Stepwise swaps in a nanobody against Drosophila ficolin-2-like

The target is ficolin-2-like, a Drosophila protein, and the sequence used here may cover just one domain.

Target sequence: MQQSIEEKNQQISKLQNDVKNCEVKLEALKEKPIIGCTSFGDDPGVHQISFSNYSFDAICDSETAGPGWTVIQQRINGKEDFNRNWTTYREGFGSFDGDFFLGLEKIHRLTRFKPHELYIYLEKFDGKIEYARYQQFAIAGESDEYKLSISGCSGNATDMLSKNNNNKKFSTYDRDNDGWNDGNCALKHLGGWWYSDRSSKLESHRDLEKWIKIPESISSIDKQ

The site combines strand residues, including Val46, His47, Asp57, Ile59 and Asp61, with loop residues, including Asp42, Asp43, Pro44, Gly45, Glu63, Phe96 and Asp97. The binder is a nanobody with three binding loops, CDR1 to CDR3, and residues are numbered sequentially along each chain.

Starting nanobody: QVQLVESVGGLVQPGDSLRLSCAASGPVFRYYAMAWFRQVPGKEREFVSHISGGGKTEYADSVEGRFTISRDSAKRTVYLQMNTLAPEDTAAYYCAATLPYSDRVELPEVYDSWGQGTLVTVSS

A model of the two together, with the target as the first chain:
């Protein structure tokens, strides 16, 4: 009698744990975007990106690389300061009519469930246009310091990311996650980035700024 | 913030056509939704027409079929072609622009940027 009760209690506990695990899996599936930039076709502009319990505004671009691209960073007038702290990079900063960064948390949510592409459009100061397209782009969540996963580069721009920045954690001047034991690359290079232990050698966004003419720059992440 | 400059309007006779243009400054023109409003002194601004970044158009009932809105991304310009003008079309016409999405394109408060306005007079 008592041994039978203990066996049934063990079965109840296992079933409760199984239900909890199923609920976690189901909730993760509900976080997929319901409305993304692909829903707006070739209607560029600011649109709301929606998940079942979360939404935010973003620029959808259809002219640089076809429809369905979400702009995650724009540098078009040089007026926005990109030397921001962790919280600011997490939430995003700037203005859609000028320079902006969408926010690490938003980018993580966009890329968490399936591979996305990254398209980097560069207009150099001499007027020449370059691009790099990455077939695989994602960043991990904040508990993994928004670690970068990137591969499959094509285009006519130098691959600035997959060799040195793949699998690196994001750093800001107030949160050092780089591989440089004696310093903080974000503090040295005045900006947040996925630094390696040797990022002082040309991997900062400041080196990119020396090559970019400022009327329009677009980074887009949505898969077509 | 985008700056908007309308073309010079004019004095026309009933039944005439007139085309207004609105030049927009700023590198993100392709993302702006653009609109035309008009205002008779002593009255509120009235919605005329709207065009999205992708070229989707909307019109007030009073002008649909007579007015056409269009945009030219290369020239960063939005146009209002006004055909079959009548004395009731006499007003100051304003170009407006916004980046934030809204379903209520007819509401002036949706728009962040405005031109100075240009007078169109249709004689009686």
């Amino acid at each position: 009698m008592q041994q039978s009760i203990e066996e049934k209690n063990q079965q109840i506990s296992k079933l409760q744990n199984d239900v909890k695990n199923c609920e976690v899996k189901l909730e993760a599936l509900k976080e997929k975007p319901i409305i993304g930039c692909t829903s707006f076709g070739d209607d560029p502009g600011v649109h709301q990106i929606s998940f079942s319990n979360y939404s935010f505004d973003a620029i959808c671009d259809s002219e640089t690389a076809g429809p369905g691209w979400t702009v995650i960073q724009q540098r078009i007038n040089g007026k926005e300061d990109f030397n921001r702290n962790w919280t600011t990079y997490r939430e995003g900063f700037g203005s859609f009519d000028g320079d902006f960064f969408l926010g690490l948390e938003k980018i993580h949510r966009l890329t968490r469930f399936k591979p996305h592409e990254l398209y980097i459009y560069l207009e150099k100061f001499d007027g020449k246009i370059e691009y790099a397209r990455y077939q695989q782009f994602a960043i991990a969540g904040e508990s993994d310091e928004y670690k970068l996963s990137i591969s499959g580069c094509s285009g006519n721009a130098t691959d600035m990311l997959s060799k040195n920045n793949n699998n690196k954690k994001f750093s800001t001047y107030d949160r050092d996650n780089d591989g440089w034991n004696d310093g903080n690359c974000a503090l040295k290079h005045l900006g947040g980035w996925w630094y390696s232990d040797r990022s002082s050698k040309l991997e900062s966004h400041r080196d990119l700024e020396k090559w970019i003419k400022i009327p329009e720059s677009i980074s887009s992440i949505d898969k077509q | 913030q985008v700056q908007l400059v309308e073309s010079v309007g004019g004095l026309v006779q009933p039944g005439d056509s007139l085309r207004l243009s609105c030049a927009a400054s700023g590198p993100v023109f392709r993302y702006y939704a653009m609109a035309w409003f008009r205002q008779v002194p002593g009255k509120e601004r009235e919605f005329v027409s709207h065009i999205s970044g992708g070229g989707k158009t909307e019109y007030a009932d009073s002008v649909e079929g007579r007015f056409t809105i269009s945009r030219d991304s290369a020239k960063r310009t939005v146009y209002l072609q006004m055909n079959t003008l009548a004395p009731e079309d006499t007003a100051a016409y304003y170009c407006a622009a916004t980046l934030p999405y809204s379903d209520r394109v007819e509401l002036p408060e949706v728009y962040d940027s405005w031109g100075q306005g240009t007078l169109v007079t249709v004689s009686s």

All structures and outcomes here are computed predictions, untested by experiment. Each step makes one swap in the reference, the best design so far, which at first is the starting nanobody.

Step 1 is R30S in CDR1, where Arg30 forms salt bridges with the target's Asp61 and Glu216 and rests against Glu63. The swap is predicted to make a looser binder than the reference. The variant cannot be placed reliably on the target. Losing the salt bridges may matter in this background, though one swap cannot establish a need for arginine.

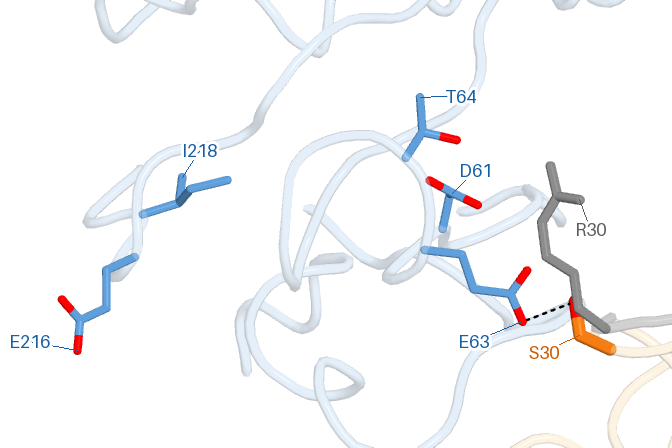
R30S near target Asp61, Glu63 and Glu216, with the old side chain gray, the new one orange and target residues blue. These views use one predicted model apiece and draw its polar contacts as dashes; only those that persist from model to model count as bonds in the text.

Step 2, K56G, removes a CDR2 side chain that only grazes the target's Asp43. With the reference as the baseline, it lowers predicted affinity. No dependable binding geometry emerges, and so faint an original contact does not explain the loss.

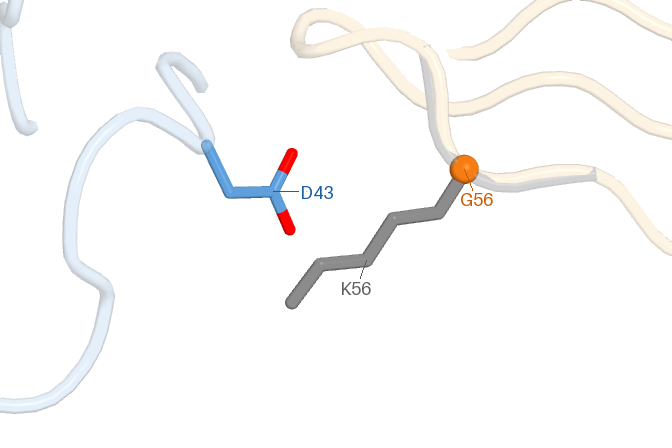
K56G, laid onto the earlier design's pose, beside target Asp43.

Step 3, K56H, replaces the same lysine beside the target's Asp43 with histidine. Given this swap, the model expects diminished binding, so Lys56 stays. Placement is again uncertain. Neither glycine nor a mostly neutral histidine preserves the positive charge, which may help near this acidic loop.

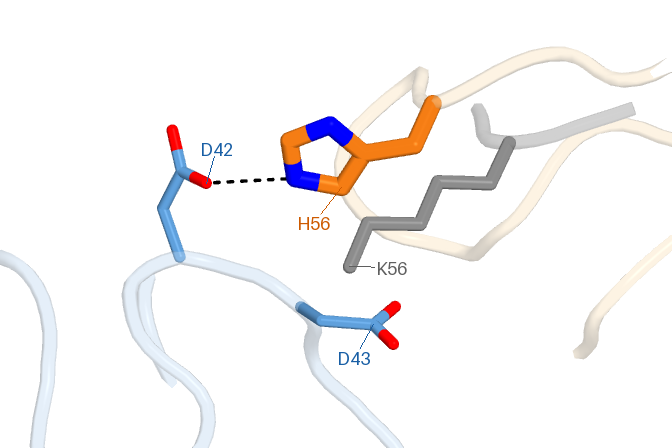
K56H with target Asp42 and Asp43.

Step 4 is P100R in CDR3, where Pro100 brushes the target's Val46. Set against the reference, the variant is far superior in predicted binding and becomes the new reference. Arg100 forms a salt bridge with the target's Asp57. Binder Leu99 gains a backbone-to-backbone hydrogen bond with target Val46, while binder Tyr101 and Arg30 now meet target Asp43 and Trp211, respectively. Binder Tyr31 loses its contact with target Pro44, and binder Ser52 its hydrogen bond to target Asp43. The new charge pair probably helps, and removing proline may also let CDR3 settle along the target's strand.

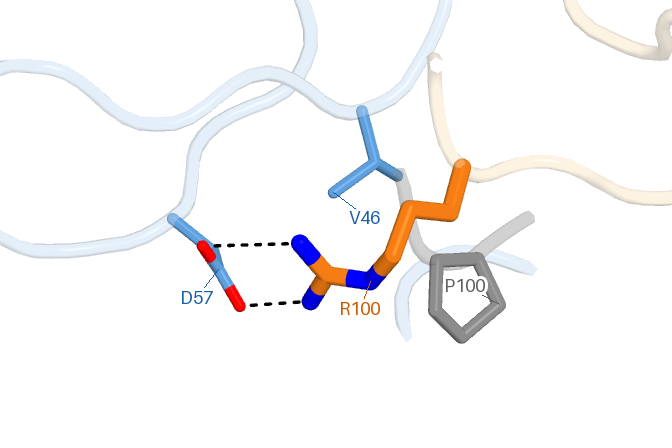
P100R with target Val46 and Asp57.

Step 5 is G54P in CDR2, where Gly54 lies just within reach of the target's Asp42 and Pro44. The swap is expected to make a much looser binder than the reference. Pro54 presses against target Pro44, and binder Arg30 loses contact with target Trp211. Glycine may permit a loop shape or close approach that proline prevents.

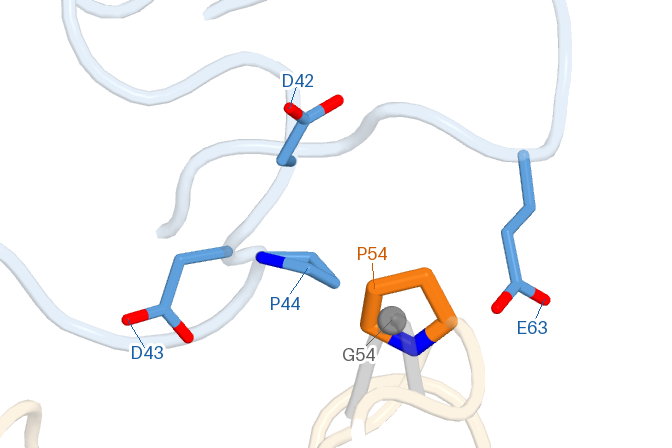
G54P with target Asp42, Asp43 and Pro44.

Step 6 is L99W in CDR3. Leu99 nestles against the target's Val46, Phe96 and Asp97, and its backbone hydrogen-bonds to that of Val46. Relative to the reference, the swap sharply lowers computed affinity. The new contacts cannot be assigned with confidence, but tryptophan plausibly fits poorly in a space that suits leucine.

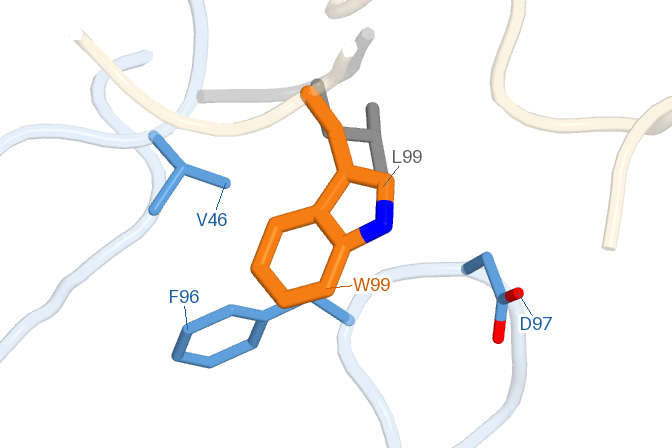
L99W with target Val46, Phe96 and Asp97.

Step 7 is Y31Q in CDR1. Tyr31 lies against the target's Gly45, Ile59 and Asp61 and hydrogen-bonds to Asp61. Given glutamine, the model expects greatly diminished binding and finds no convincing placement. Glutamine can form hydrogen bonds, but probably cannot replace the ring's broad packing surface.

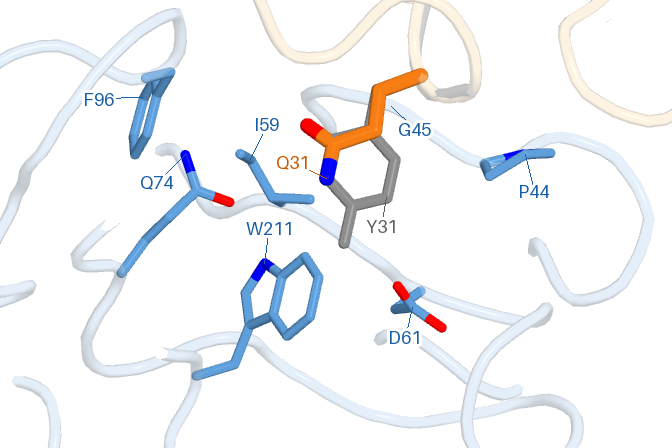
Y31Q, laid onto the earlier design's pose, with target Gly45, Ile59 and Asp61.

Step 8 is S52K in CDR2, where Ser52 now only skims the target's Asp42 and Asp43. Compared with the reference, the variant is about indistinguishable in predicted binding, so serine stays. Lys52 leans on target Asp43, while binder Arg30 trades its contact with target Trp211 for a salt bridge to Glu216. The lysine forms no salt bridge itself, which may be why the added charge brings no clear benefit.

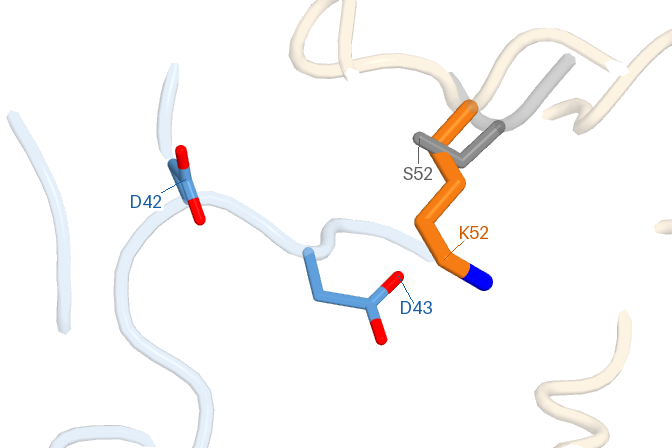
S52K with target Asp42 and Asp43.

Step 9, Y31A, puts alanine in place of the tyrosine that contacts the target's Gly45, Ile59 and Asp61. The prediction is a far looser binder than the reference. No trustworthy complex results, and the likely reason is that a methyl group supplies neither the ring's packing nor its hydrogen bond.

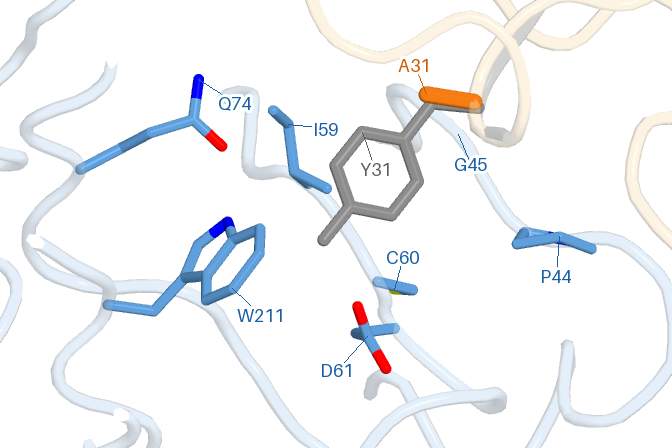
Y31A, laid onto the earlier design's pose, with target Gly45, Ile59 and Asp61.

Step 10, L99R, replaces the leucine lying against the target's Val46, Phe96 and Asp97. Against the reference baseline, it greatly lowers modelled affinity. The binding geometry is unresolved. Despite the nearby aspartate, a long, charged side chain seems ill suited to the nonpolar valine and phenylalanine. Together with L99W, this suggests a preference for a compact hydrophobic residue.

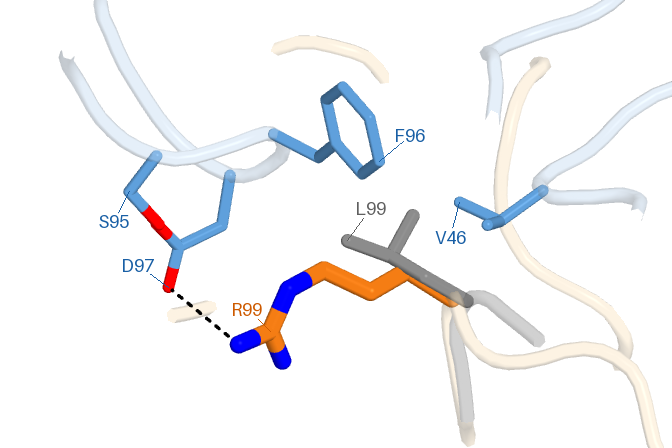
L99R with target Val46, Phe96 and Asp97.

Step 11 is R30Y. In the reference, Arg30 pairs with the target's Asp61 and touches Glu63 and Trp211. Given tyrosine, the model expects essentially unaltered binding, and the reference stands. Tyr30 lies against target Pro44, Ser62 and Glu63, hydrogen-bonding to Ser62 and the backbone of Glu63. These contacts may offset the lost ones, or the salt bridge may be worth little here.

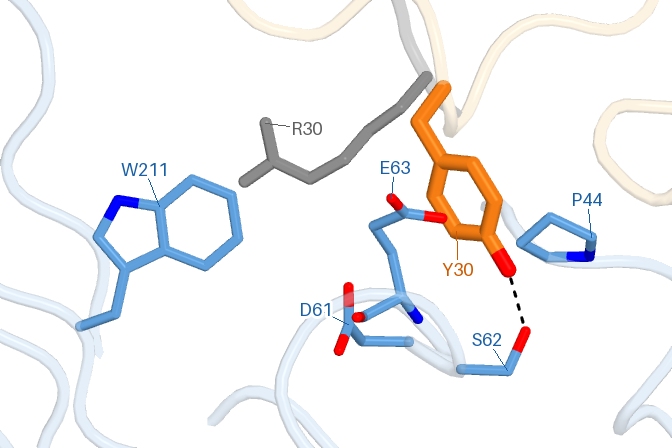
R30Y with target Pro44, Asp61, Ser62 and Glu63.

Step 12, G54L, adds a branched side chain where glycine lightly meets the target's Asp42 and Pro44. Set beside the reference, the variant is far inferior in predicted binding. Leu54 contacts target Asp42, Pro44 and Ser62, but as with proline, the added packing may come at the cost of crowding or loop strain.

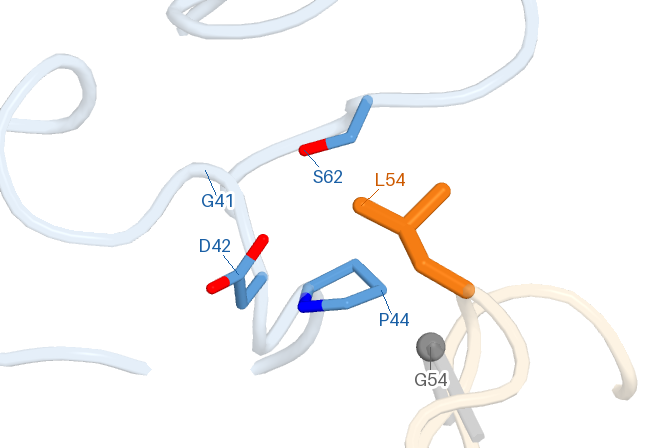
G54L with target Asp42, Pro44 and Ser62.

Step 13, R30Q, puts a neutral amide in place of the arginine that bridges to the target's Asp61 and rests on Glu63 and Trp211. The swap is predicted to make a tighter binder, and it joins P100R in the new reference. Gln30 only grazes target Pro44 and Glu63, while binder Lys56 gains a salt bridge with target Asp43. The local contacts do not explain the gain, but the shorter side chain may let CDR2 seat more favorably.

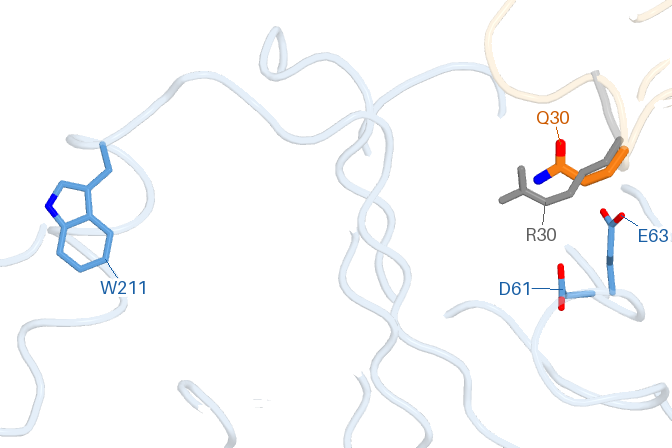
R30Q with target Asp61, Glu63 and Trp211.

Step 14, Q30S, shortens that glutamine at the edge of the target's Pro44 and Glu63. It keeps computed affinity near the reference baseline, so Gln30 stays. Ser30 touches and hydrogen-bonds to target Glu63, while binder Val28 loses contact with target Asp97, perhaps an even trade. Serine is unfavorable here in step 1, so its effect may depend on the rest of the binder, which now includes Arg100.

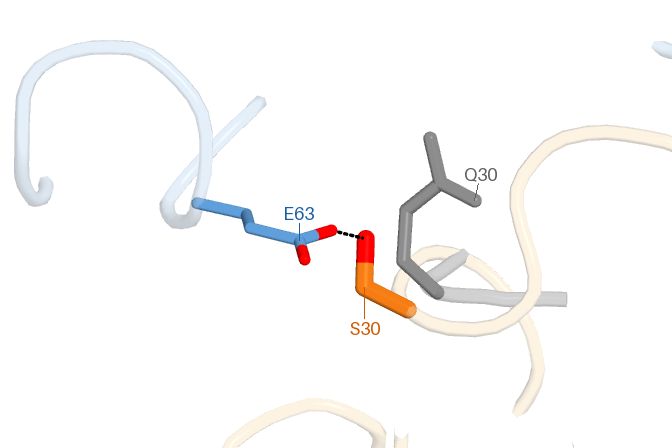
Q30S with target Glu63.

Step 15, G54S, places a small polar side chain where glycine skirts the target's Asp42 and Pro44. Given this swap, the model expects diminished binding. Ser54 contacts target Asp42 and hydrogen-bonds to its backbone, but binder Ser52 loses its own bond to that backbone, and binder Lys56 switches its salt bridge from target Asp43 to Asp42. Even a small side chain appears to disturb the arrangement of CDR2.

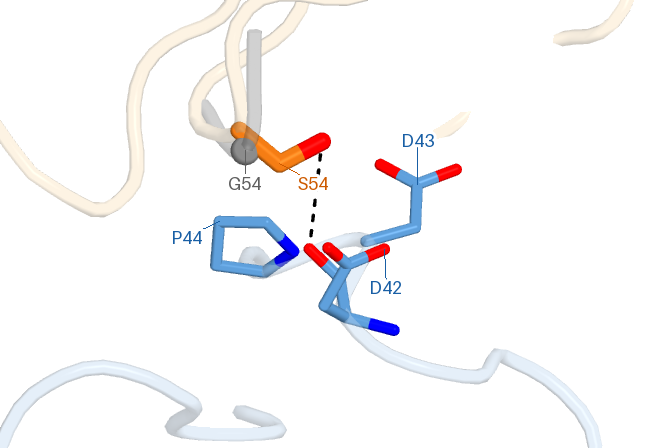
G54S with target Asp42, Asp43 and Pro44.

Step 16, Y31V, substitutes valine for the tyrosine on the target's Gly45, Ile59 and Asp61. Weighed against the reference, the variant is far inferior in modelled binding. Its position on the target is uncertain, but hydrophobicity alone seems insufficient without tyrosine's reach and hydroxyl.

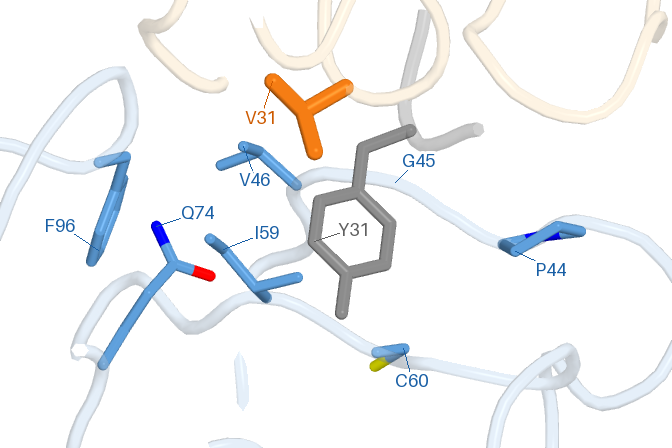
Y31V with target Gly45, Val46 and Ile59.

Step 17 applies Y31Q to the reference carrying Gln30, where Tyr31 retains its contacts with the target's Gly45, Ile59 and Asp61. The swap is expected to make a much looser binder. As in step 7, no reliable placement emerges, suggesting that tyrosine matters in both backgrounds.

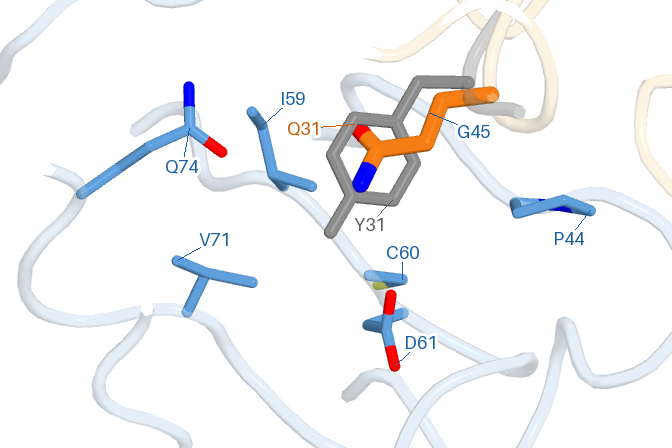
Y31Q, laid onto the earlier design's pose, with target Gly45, Ile59, Asp61 and Val71.

The best design overall carries R30Q and P100R. It is predicted to bind far better than the starting nanobody, with moderate confidence in the modelled interface.

Final nanobody: QVQLVESVGGLVQPGDSLRLSCAASGPVFQYYAMAWFRQVPGKEREFVSHISGGGKTEYADSVEGRFTISRDSAKRTVYLQMNTLAPEDTAAYYCAATLRYSDRVELPEVYDSWGQGTLVTVSS

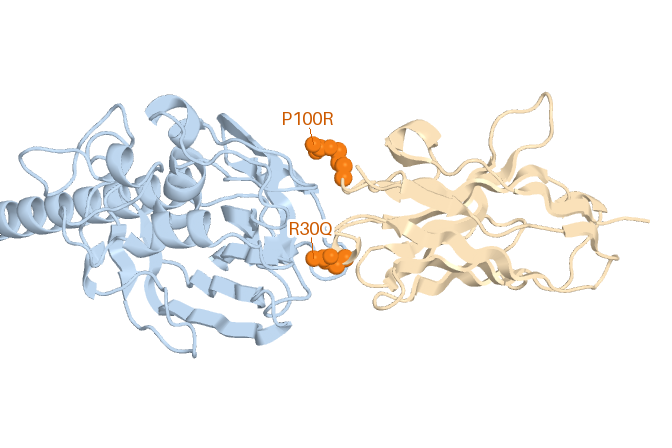
The final complex, with the target pale blue, the binder pale orange and the R30Q and P100R side chains as orange spheres.

The predictions favor an interface carried by binder positions 31, 99 and 100. Position 31 prefers tyrosine, which covers target Gly45 and Ile59 and hydrogen-bonds to Asp61. Position 99 prefers a compact hydrophobic leucine against target Val46 and Phe96, and position 100 an arginine that reaches target Asp57. Binder Tyr101, never swapped, adds contacts with target Phe40, Asp43 and His47 and a backbone bond to Val46.

Around this core, the predictions favor glycine at binder position 54 and lysine at 56, facing the target's acidic loop. Position 30 is more tolerant once Arg100 is present, with neutral, polar glutamine or serine faring best. The swaps to avoid are those that remove the ring at 31, add bulk or charge at 99, put a side chain at 54 or take the positive charge from 56.